# Reshaping a nanobody against a tyrosine recombinase domain protein

The starting design was a 123-residue nanobody set against the helices and loops of a Tyr recombinase domain-containing protein from Sphingomonadales. All structures and binding outcomes here were computed, not measured.

Target sequence: MLEIDEIRDSLKPARRGSKQPALIEVGELLEFQNVVDRSTSSLVVKLASRLLALTLVRIGVLRTALWSEFEGIDWDKPDSIPNAPIWRIPSSRMKLDVEDKGNAAFGHDVPLPHQAVEVLRALYPLTGRFELLFPSTKSWREPISDAALSSVYKRMGGGRYKNVMVPHGWRSSFSTIMNERAAELERDGDRMVIDMVLAHVPPGVSASEWSYNRSRYRKPRGALIQIWADLTTRGLLPADELVTRYLSGSLADRQ

Starting nanobody: QLQLVESGGGLVQPGGSLRLSCEASGFTVSTSSMGWYRQAPGKQRELVAFIFDNGPTIYADSVKGRFTISRDNAKNTVYLQMNSLRPEDTAIYYCAKPGPRLYFSGRNVIEYWGKGTPVTVSS

Folding the sequences together gives this model.
């Protein structure tokens, strides 16, 4: 009789050079988000996860987001066409040296894909009365914790994603997938735009110089973010349906 | 204790109208989100309309354009105006109030239910 000699414990590492685990296939990200949506997490946290995926900001920037930072959306008219919707992140909340945090010219403008606008419109009835997009249940003056999303990612799906995907991993997912797409489609110009979306400052370039360069590429950044949003939300429930299904009690999987 | 008392149900012909009322006691309607739900025989309870404490409303697709949720803060009452009624709208209608952590909890989003008011739409 043939015996099974050994079953190897294997960790499926994310990309080694990133130091942060990330899923690097679109199909995996679609399933991951579907698991988030159907998890036992709160509606605010589910919408936070989707907005993180669509804006690719750092988690510290996302969790402290203010309603006053979003422009081009009429909150009182949910069917209106947005007017160049954008998230203006002040320099004080960017990953910069202390001196540069005080300089408004070093802020970051995030063009919003239409799926991100849908998330914000779904969130507005829930938290629009507060200054924060994502207030804590313990104190509405404080944002959701640093661990809010990482705890959901670790526990959901029976622990399937522990050490496989973390909130910062969305940025690595975007970089990997969009660079692979660029190579496959022979789009040589996309690499620089990808770095601009992520607000990565190349070595030897000042924060002010890079911020100026990013501002000149708003249209290409918006186009690339929109392509990303289309790829990574294909087949997911629309954000307004998450709210409806959550309120009906039909969203979360049975546990 | 918190109470929700529905009224205004009854028998109506297709195409007709009814206005359901939900009188609340033990809390202030103006500062609370409120919902109307319904349950037809043999089916699960489903959302019909929801009004958020800051004013926005949402509706199930099956009732959009026909039903309107509103509130009268002076009477501490939530209404459901139902127009162009159809036989498939036949159900017991429930007024509902979410718990204080509705959007921040992954569990039991509706904390309080009324006793329900039956609506029958038939010729």
């Amino acid at each position: 009789m043939l015996e099974i000699d050994e079953i190897r414990d294997s960790l499926k590492p994310a990309r080694r050079g990133s130091k942060q685990p990330a899923l690097i296939e679109v199909g995996e990200l679609l399933e991951f988000q579907n698991v988030v949506d159907r998890s036992t997490s709160s509606l605010v946290v589910k919408l936070a996860s989707r907005l993180l995926a669509l804006t690719l900001v750092r988690i510290g920037v996302l969790r402290t987001a203010l309603w006053s930072e979003f422009e081009g959306i009429d909150w009182d008219k949910p069917d209106s066409i947005p007017n160049a919707p954008i998230w203006r992140i002040p320099s004080s909340r960017m990953k910069l040296d202390v001196e540069d945090k005080g300089n408004a010219a070093f802020g970051h403008d995030v063009p919003l894909p239409h799926q991100a606008v849908e998330v914000l419109r779904a969130l507005y009835p829930l938290t629009g009365r507060f200054e924060l997009l994502f207030p804590s249940t313990k104190s509405w003056r404080e944002p959701i914790s640093d661990a809010a999303l990482s705890s959901v990612y670790k526990r959901m799906g029976g622990g399937r994603y522990k050490n496989v995907m973390v909130p910062h991993g969305w940025r690595s997912s975007f970089s990997t997938i969009m660079n692979e797409r660029a190579a496959e489609l022979e789009r040589d110009g996309d690499r620089m735009v990808i770095d601009m979306v992520l607000a990565h400052v190349p070595p030897g370039v000042s924060a002010s110089e890079w911020s100026y360069n990013r501002s000149r590429y708003r249209k290409p950044r918006g186009a690339l973010i929109q392509i990303w949003a289309d790829l990574t939300t294909r087949g997911l429930l629309p954000a307004d349906e998450l709210v409806t299904r959550y309120l009906s009690g039909s969203l979360a999987d049975r546990q | 204790q918190l109470q929700l008392v529905e009224s205004g149900g009854g028998l109506v012909q297709p195409g007709g109208s009814l206005r359901l009322s939900c009188e609340a006691s033990g809390f202030t309607v103006s500062t609370s989100s409120m919902g109307w739900y319904r349950q037809a025989p043999g089916k699960q309870r489903e959302l019909v309309a929801f009004i958020f404490d800051n004013g926005p409303t949402i509706y199930a697709d099956s009732v959009k354009g026909r039903f309107t949720i509103s509130r009268d803060n002076a009477k501490n009452t939530v209404y459901l105006q139902m127009n162009s009624l159809r036989p498939e709208d036949t159900a017991i209608y429930y007024c509902a109030k979410p718990g204080p952590r509705l959007y921040f909890s992954g569990r039991n989003v509706i904390e309080y239910w009324g006793k329900g008011t039956p609506v029958t739409v038939s010729s």

Residues are numbered sequentially along each chain, not by an antibody scheme.

The binder's framework residues Tyr37 and Leu47 gathered around target Leu247, along with Phe50 from the CDR2 loop and Leu102 and Val109 from CDR3. Elsewhere in CDR2, Phe52, Asn54 and Pro56 covered target Pro125, and Asp53 formed a salt bridge with target Arg129. CDR3 made backbone hydrogen bonds to target Leu43, Val44 and Tyr246, while its Phe104 rested against target Val44, Thr127, Pro135 and Thr137.

## Round 1: Asp53 to Glu

The Asp53 to Glu variant was predicted to bind about as strongly as the starting design. The longer CDR2 side chain kept the salt bridge to target Arg129 and also leaned against it, and binder Lys64 paired with target Asp240. Either acid apparently served, and the starting sequence remained the working design.

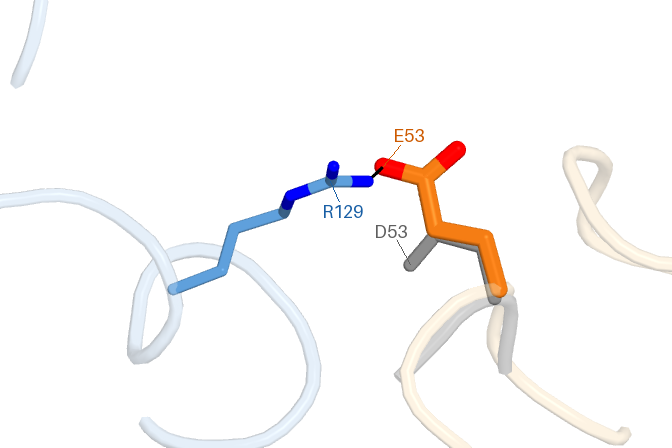
Asp53 to Glu beside target Arg129, with the old side chain gray, the new one orange and the target blue. Throughout, dashed lines are the polar contacts of just the one model drawn; the description keeps to bonds found in a majority of the models.

## Round 2: Asn54 to Asp, Ile58 to Pro, Phe104 to Tyr

The substitutions were Asn54 to Asp, Ile58 to Pro and Phe104 to Tyr, and the predicted hold on the target was far looser. Asn54 had hydrogen-bonded to the backbone of target Pro125, while Ile58 had only grazed target Val243, Thr244 and Leu247. The variant could not be placed reliably. A new charge, a proline in a strand or an added hydroxyl could each have been responsible.

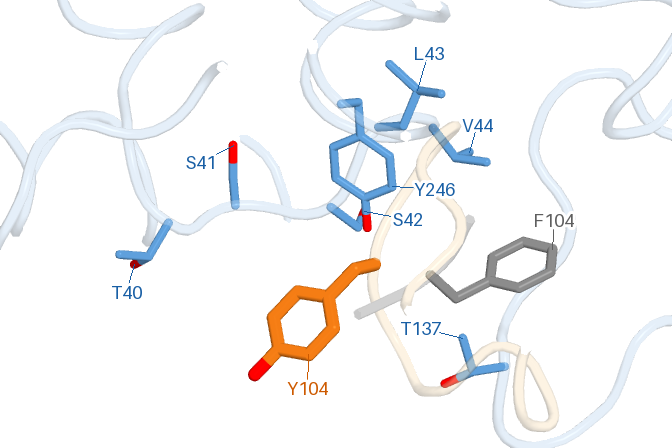
Phe104 to Tyr, overlaid on the earlier pose, near target Ser42, Val44, Thr137 and Tyr246.

## Round 3: Phe104 to Gln, Gly106 to Gln

With Phe104 to Gln and Gly106 to Gln on the binder, predicted binding went down against the working design. Gln104 made a backbone hydrogen bond to target Tyr246 but lost the ring's packing. Gln106 lay against target Tyr246 and Ala252, where glycine had made little contact. Those gains may have been too small to repay the loss of a hydrophobic ring.

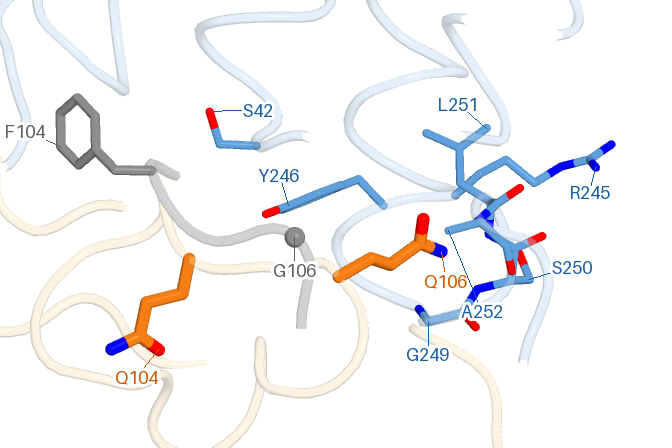
Phe104 to Gln and Gly106 to Gln, with target Ser42, Tyr246 and Ala252.

## Round 4: Phe50 to Leu, Asn54 to Val, Phe104 to His

Modeling suggested that Phe50 to Leu, Asn54 to Val and Phe104 to His greatly loosened binding. No dependable pose emerged. The original residues had touched target Leu247, Pro125 and the Pro135 region respectively, so separate parts of the interface were altered at once and no single substitution can be blamed.

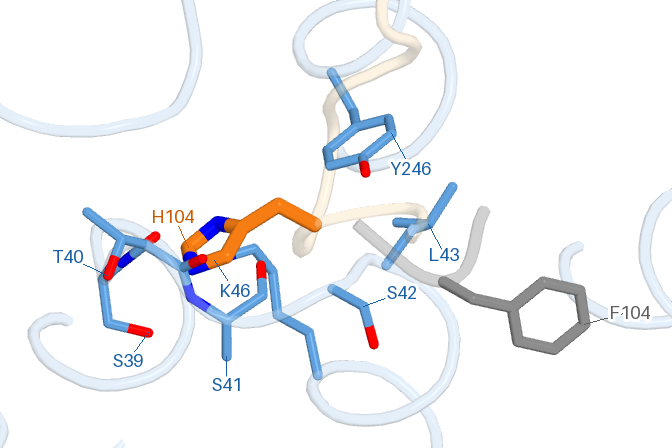
Phe104 to His, overlaid on the earlier pose, near target Ser42, Leu43 and Tyr246.

## Round 5: Asn54 to Asp, Phe104 to Tyr, Ser105 to Val

The variant carrying Asn54 to Asp, Phe104 to Tyr and Ser105 to Val was predicted to bind far less strongly than the working design. The backbone of Ser105 had bonded to target Tyr246, but the new pose was too uncertain to read. The substitutions shared with round 2 are natural suspects, though neither was tested alone.

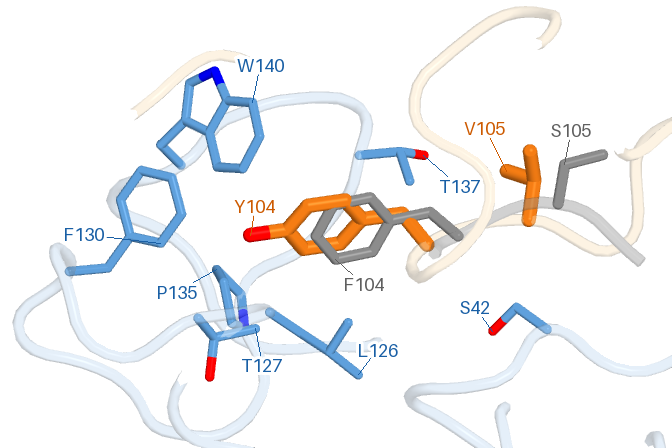
Phe104 to Tyr and Ser105 to Val, with target Leu126, Phe130, Pro135 and Thr137.

## Round 6: Asn54 to Tyr, Val109 to Ile

The changes were Asn54 to Tyr and Val109 to Ile, and the computed effect was a much looser hold. Both added bulk at existing contacts, the first by target Pro125 and the second by target Tyr246 and Leu247. Crowding is possible, but there was no trustworthy pose to show the cause.

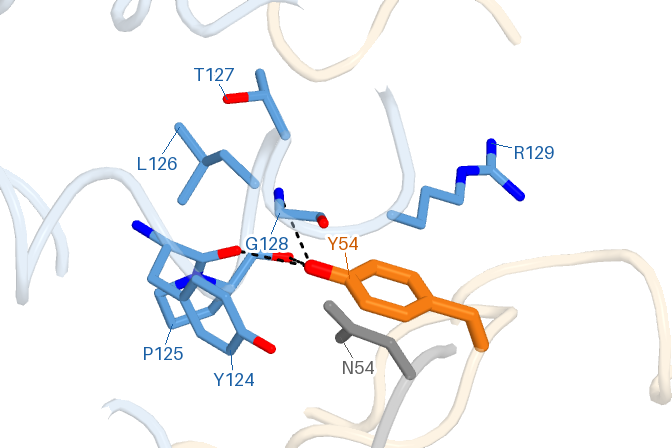
Asn54 to Tyr beside the target stretch from Tyr124 to Arg129.

## Round 7: Ser33 to Asp

Ser33 to Asp on the binder sent predicted binding up, and this variant became the working design. Ser33, in CDR1, had made no lasting contact, whereas aspartate formed a salt bridge with target Arg129. Another negative charge near that arginine plausibly explains the gain. Binder Ile58 also settled onto target Val243 and Thr244, and binder Leu102 replaced Val109 in packing against target Tyr246.

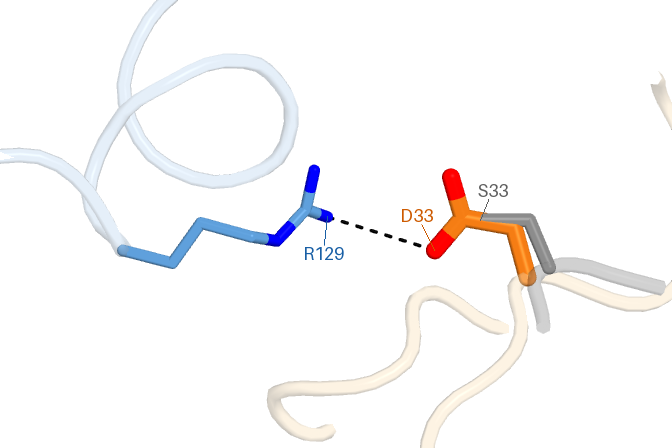
Ser33 to Asp with target Arg129.

## Round 8: Ile58 to Val, Pro98 to Gly, Ser105 to Gly

The modeled complex suggested that Ile58 to Val, Pro98 to Gly and Ser105 to Gly together tightened binding, and all were carried forward. Val58 kept its contact with target Thr244 and traded Val243 for Leu247. Binder position 98 had no stable contact before or after. Gly105 kept the bond to target Tyr246 and gained a backbone bond to target Leu43.

Nearby, binder Tyr103 gave up its bonds to target Leu43 and Val44 and came to rest on target Arg129 and Phe130. The flexible glycines may have let CDR3 reseat itself, though the individual contributions are unknown.

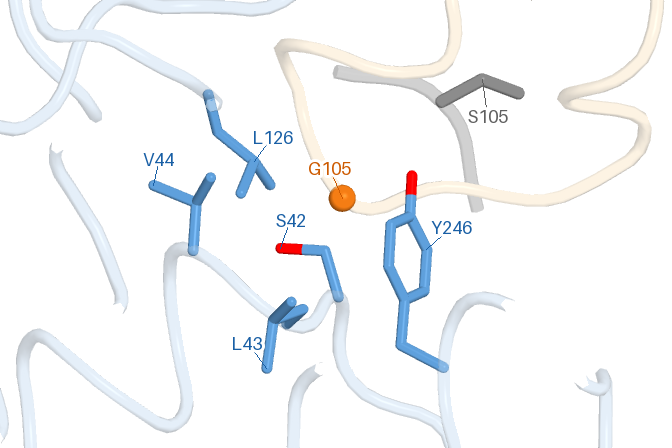
Ser105 to Gly, with the old binder overlaid on the new pose, near target Leu43, Val44 and Tyr246.

## Round 9: Arg101 to Pro, Gly105 to Thr

The variant with Arg101 to Pro and Gly105 to Thr was expected to bind less strongly than the working design and was dropped. Arg101 had brushed target Tyr246, while proline made no lasting contact. Thr105 lost the bonds to target Leu43 and Tyr246, and binder Leu102 also let go of Tyr246. Binder Asp33 regained a salt bridge to target Arg129, but that was not enough. Proline and threonine both restrict the backbone, which may have kept CDR3 from its bonding shape.

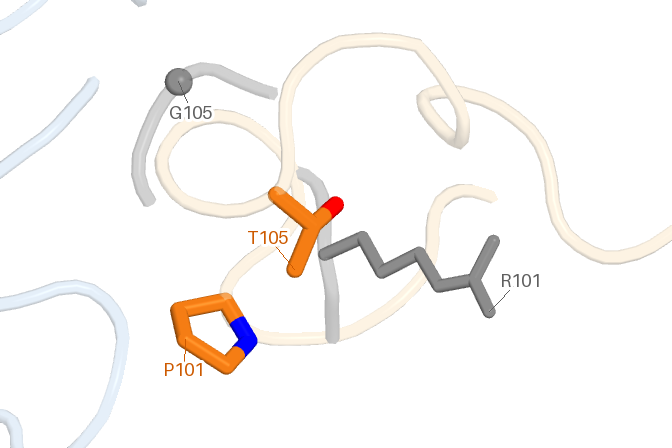
Arg101 to Pro and Gly105 to Thr, with the old binder overlaid on the new pose.

## Round 10: Asn54 to Leu, Pro56 to Ser, Phe104 to Tyr

This round combined Asn54 to Leu, Pro56 to Ser and Phe104 to Tyr, and the predicted grip was far looser. The binder adopted a different pose. Leu54 lay on target Phe130 and Thr137, where binder Phe104 had been, and Tyr104 moved to target Leu251. Ser56 left target Pro125 for Leu126 and Arg129. The new contacts apparently made a poor replacement for the old arrangement.

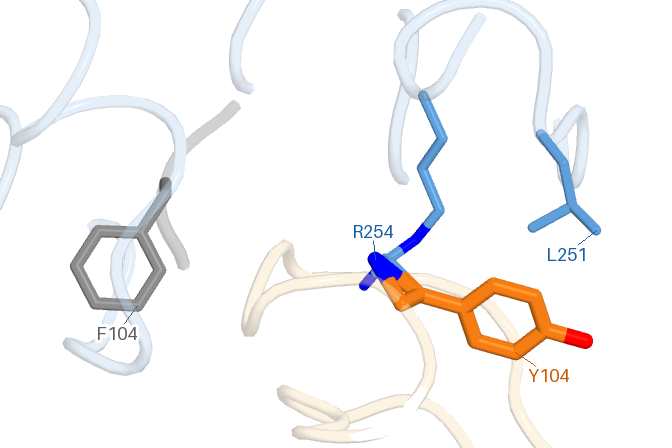
Phe104 to Tyr, with the old binder overlaid on the new pose, near target Leu251 and Arg254.

## Round 11: Asn54 to Trp, Tyr103 to Val

With Asn54 to Trp and Tyr103 to Val on the binder, predicted binding rose, and both joined the working design. Asn54 had by now only skimmed the target. Trp54 spread across target Tyr124, Pro125, Gly128 and Arg129 and hydrogen-bonded to the Pro125 backbone. Val103 kept its contact with target Leu126 but gave up Arg129 and Phe130.

Tryptophan offers a broad ring and a hydrogen bond donor, and the smaller valine may have made room for it near Arg129. Neither substitution was isolated, so the credit belongs to the pair.

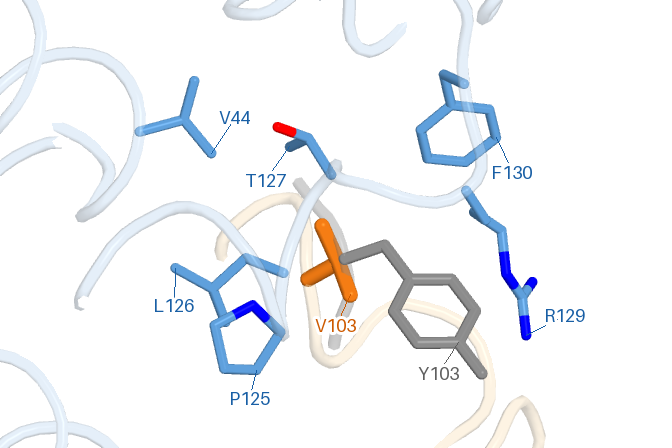
Tyr103 to Val with target Leu126, Arg129 and Phe130.

## Round 12: Phe52 to Trp, Phe104 to Leu

The modeled complex indicated that Phe52 to Trp and Phe104 to Leu loosened binding relative to the working design. Trp52 stayed on target Pro125 and Leu126 and also reached Leu247. Leu104 kept target Phe130, Pro135 and Thr137 but lost Ser136. Binder Leu102 and Gly105 lost their backbone bonds to target Tyr246, while Gly106 gained one, suggesting a less favorable seating of CDR3.

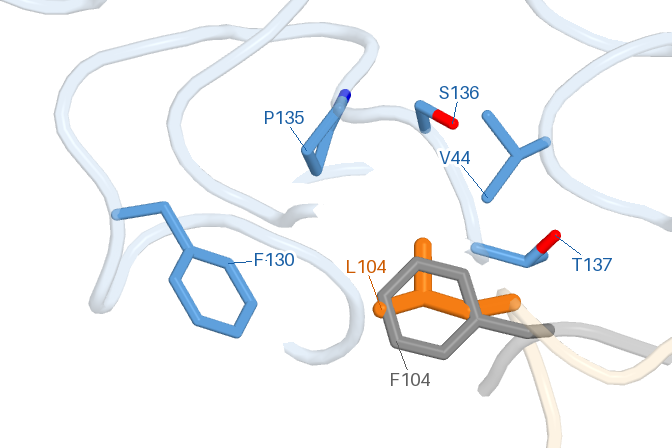
Phe104 to Leu with target Phe130, Pro135, Ser136 and Thr137.

## Round 13: Phe50 to Val

The Phe50 to Val variant was predicted to bind far more weakly than the working design. Phe50 had pressed against target Leu247, and with valine there the binder had no reliable placement. This lone substitution points to the ring as a key support, with valine probably too short to replace it.

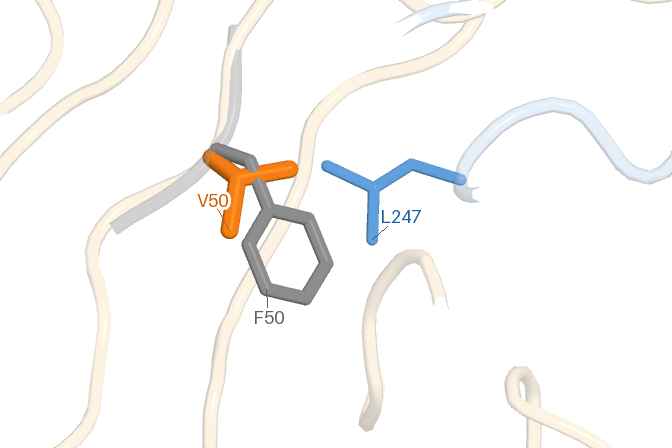
Phe50 to Val, overlaid on the earlier pose, beside target Leu247.

## Round 14: Phe50 to Ile

The substitution was Phe50 to Ile, and the predicted hold was again far looser. Ile50 made no stable contact and the pose shifted. Binder Tyr37 and Leu102 lost their packing against target Leu247, and Leu102 lost its bond to target Tyr246. Being hydrophobic was apparently not enough without the ring's reach and flat shape.

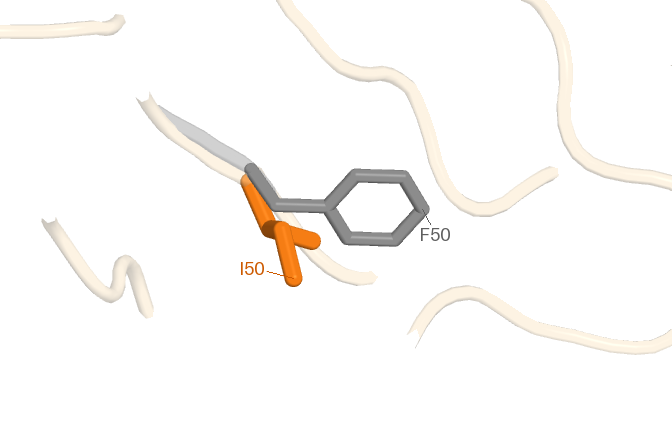
Phe50 to Ile, with the old binder overlaid on the new pose.

## The final design

The best design came from round 11 and was predicted to bind far better than the start, with a confidently modeled interface. It carried Ser33 to Asp, Asn54 to Trp, Ile58 to Val, Pro98 to Gly, Tyr103 to Val and Ser105 to Gly.

Final nanobody: QLQLVESGGGLVQPGGSLRLSCEASGFTVSTSDMGWYRQAPGKQRELVAFIFDWGPTVYADSVKGRFTISRDNAKNTVYLQMNSLRPEDTAIYYCAKGGPRLVFGGRNVIEYWGKGTPVTVSS

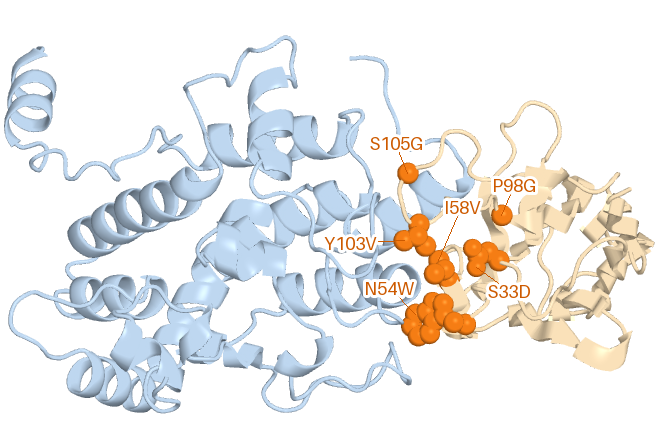
The final complex, with the target pale blue, the binder pale orange and the side chains that differ from the start as orange spheres.

## What this target wants

The predictions favor a hydrophobic cradle around target Leu247, built from binder Tyr37, Leu47, Phe50, Val58, Leu102 and Val109. Phe50 has the clearest evidence and should not give way to a smaller aliphatic residue. Over target Pro125 they favor the rings of Phe52, Pro56 and Trp54, the last paired with Val103. Bulk alone is no rule here, since the variants with Tyr54 or Trp52 fared worse.

Near target Arg129, the predictions favor acids: Asp or Glu at binder position 53, and Asp at 33, although the latter's salt bridge did not persist in the final model.

In CDR3 they favor a backbone free to hydrogen-bond to target Tyr246, with glycines at 98 and 105, and Phe104 against target Phe130 and the Pro135 to Thr137 loop. Replacing Phe104 or putting a branched residue at 105 is best avoided. Every such variant had weaker predicted binding, though each carried other substitutions too.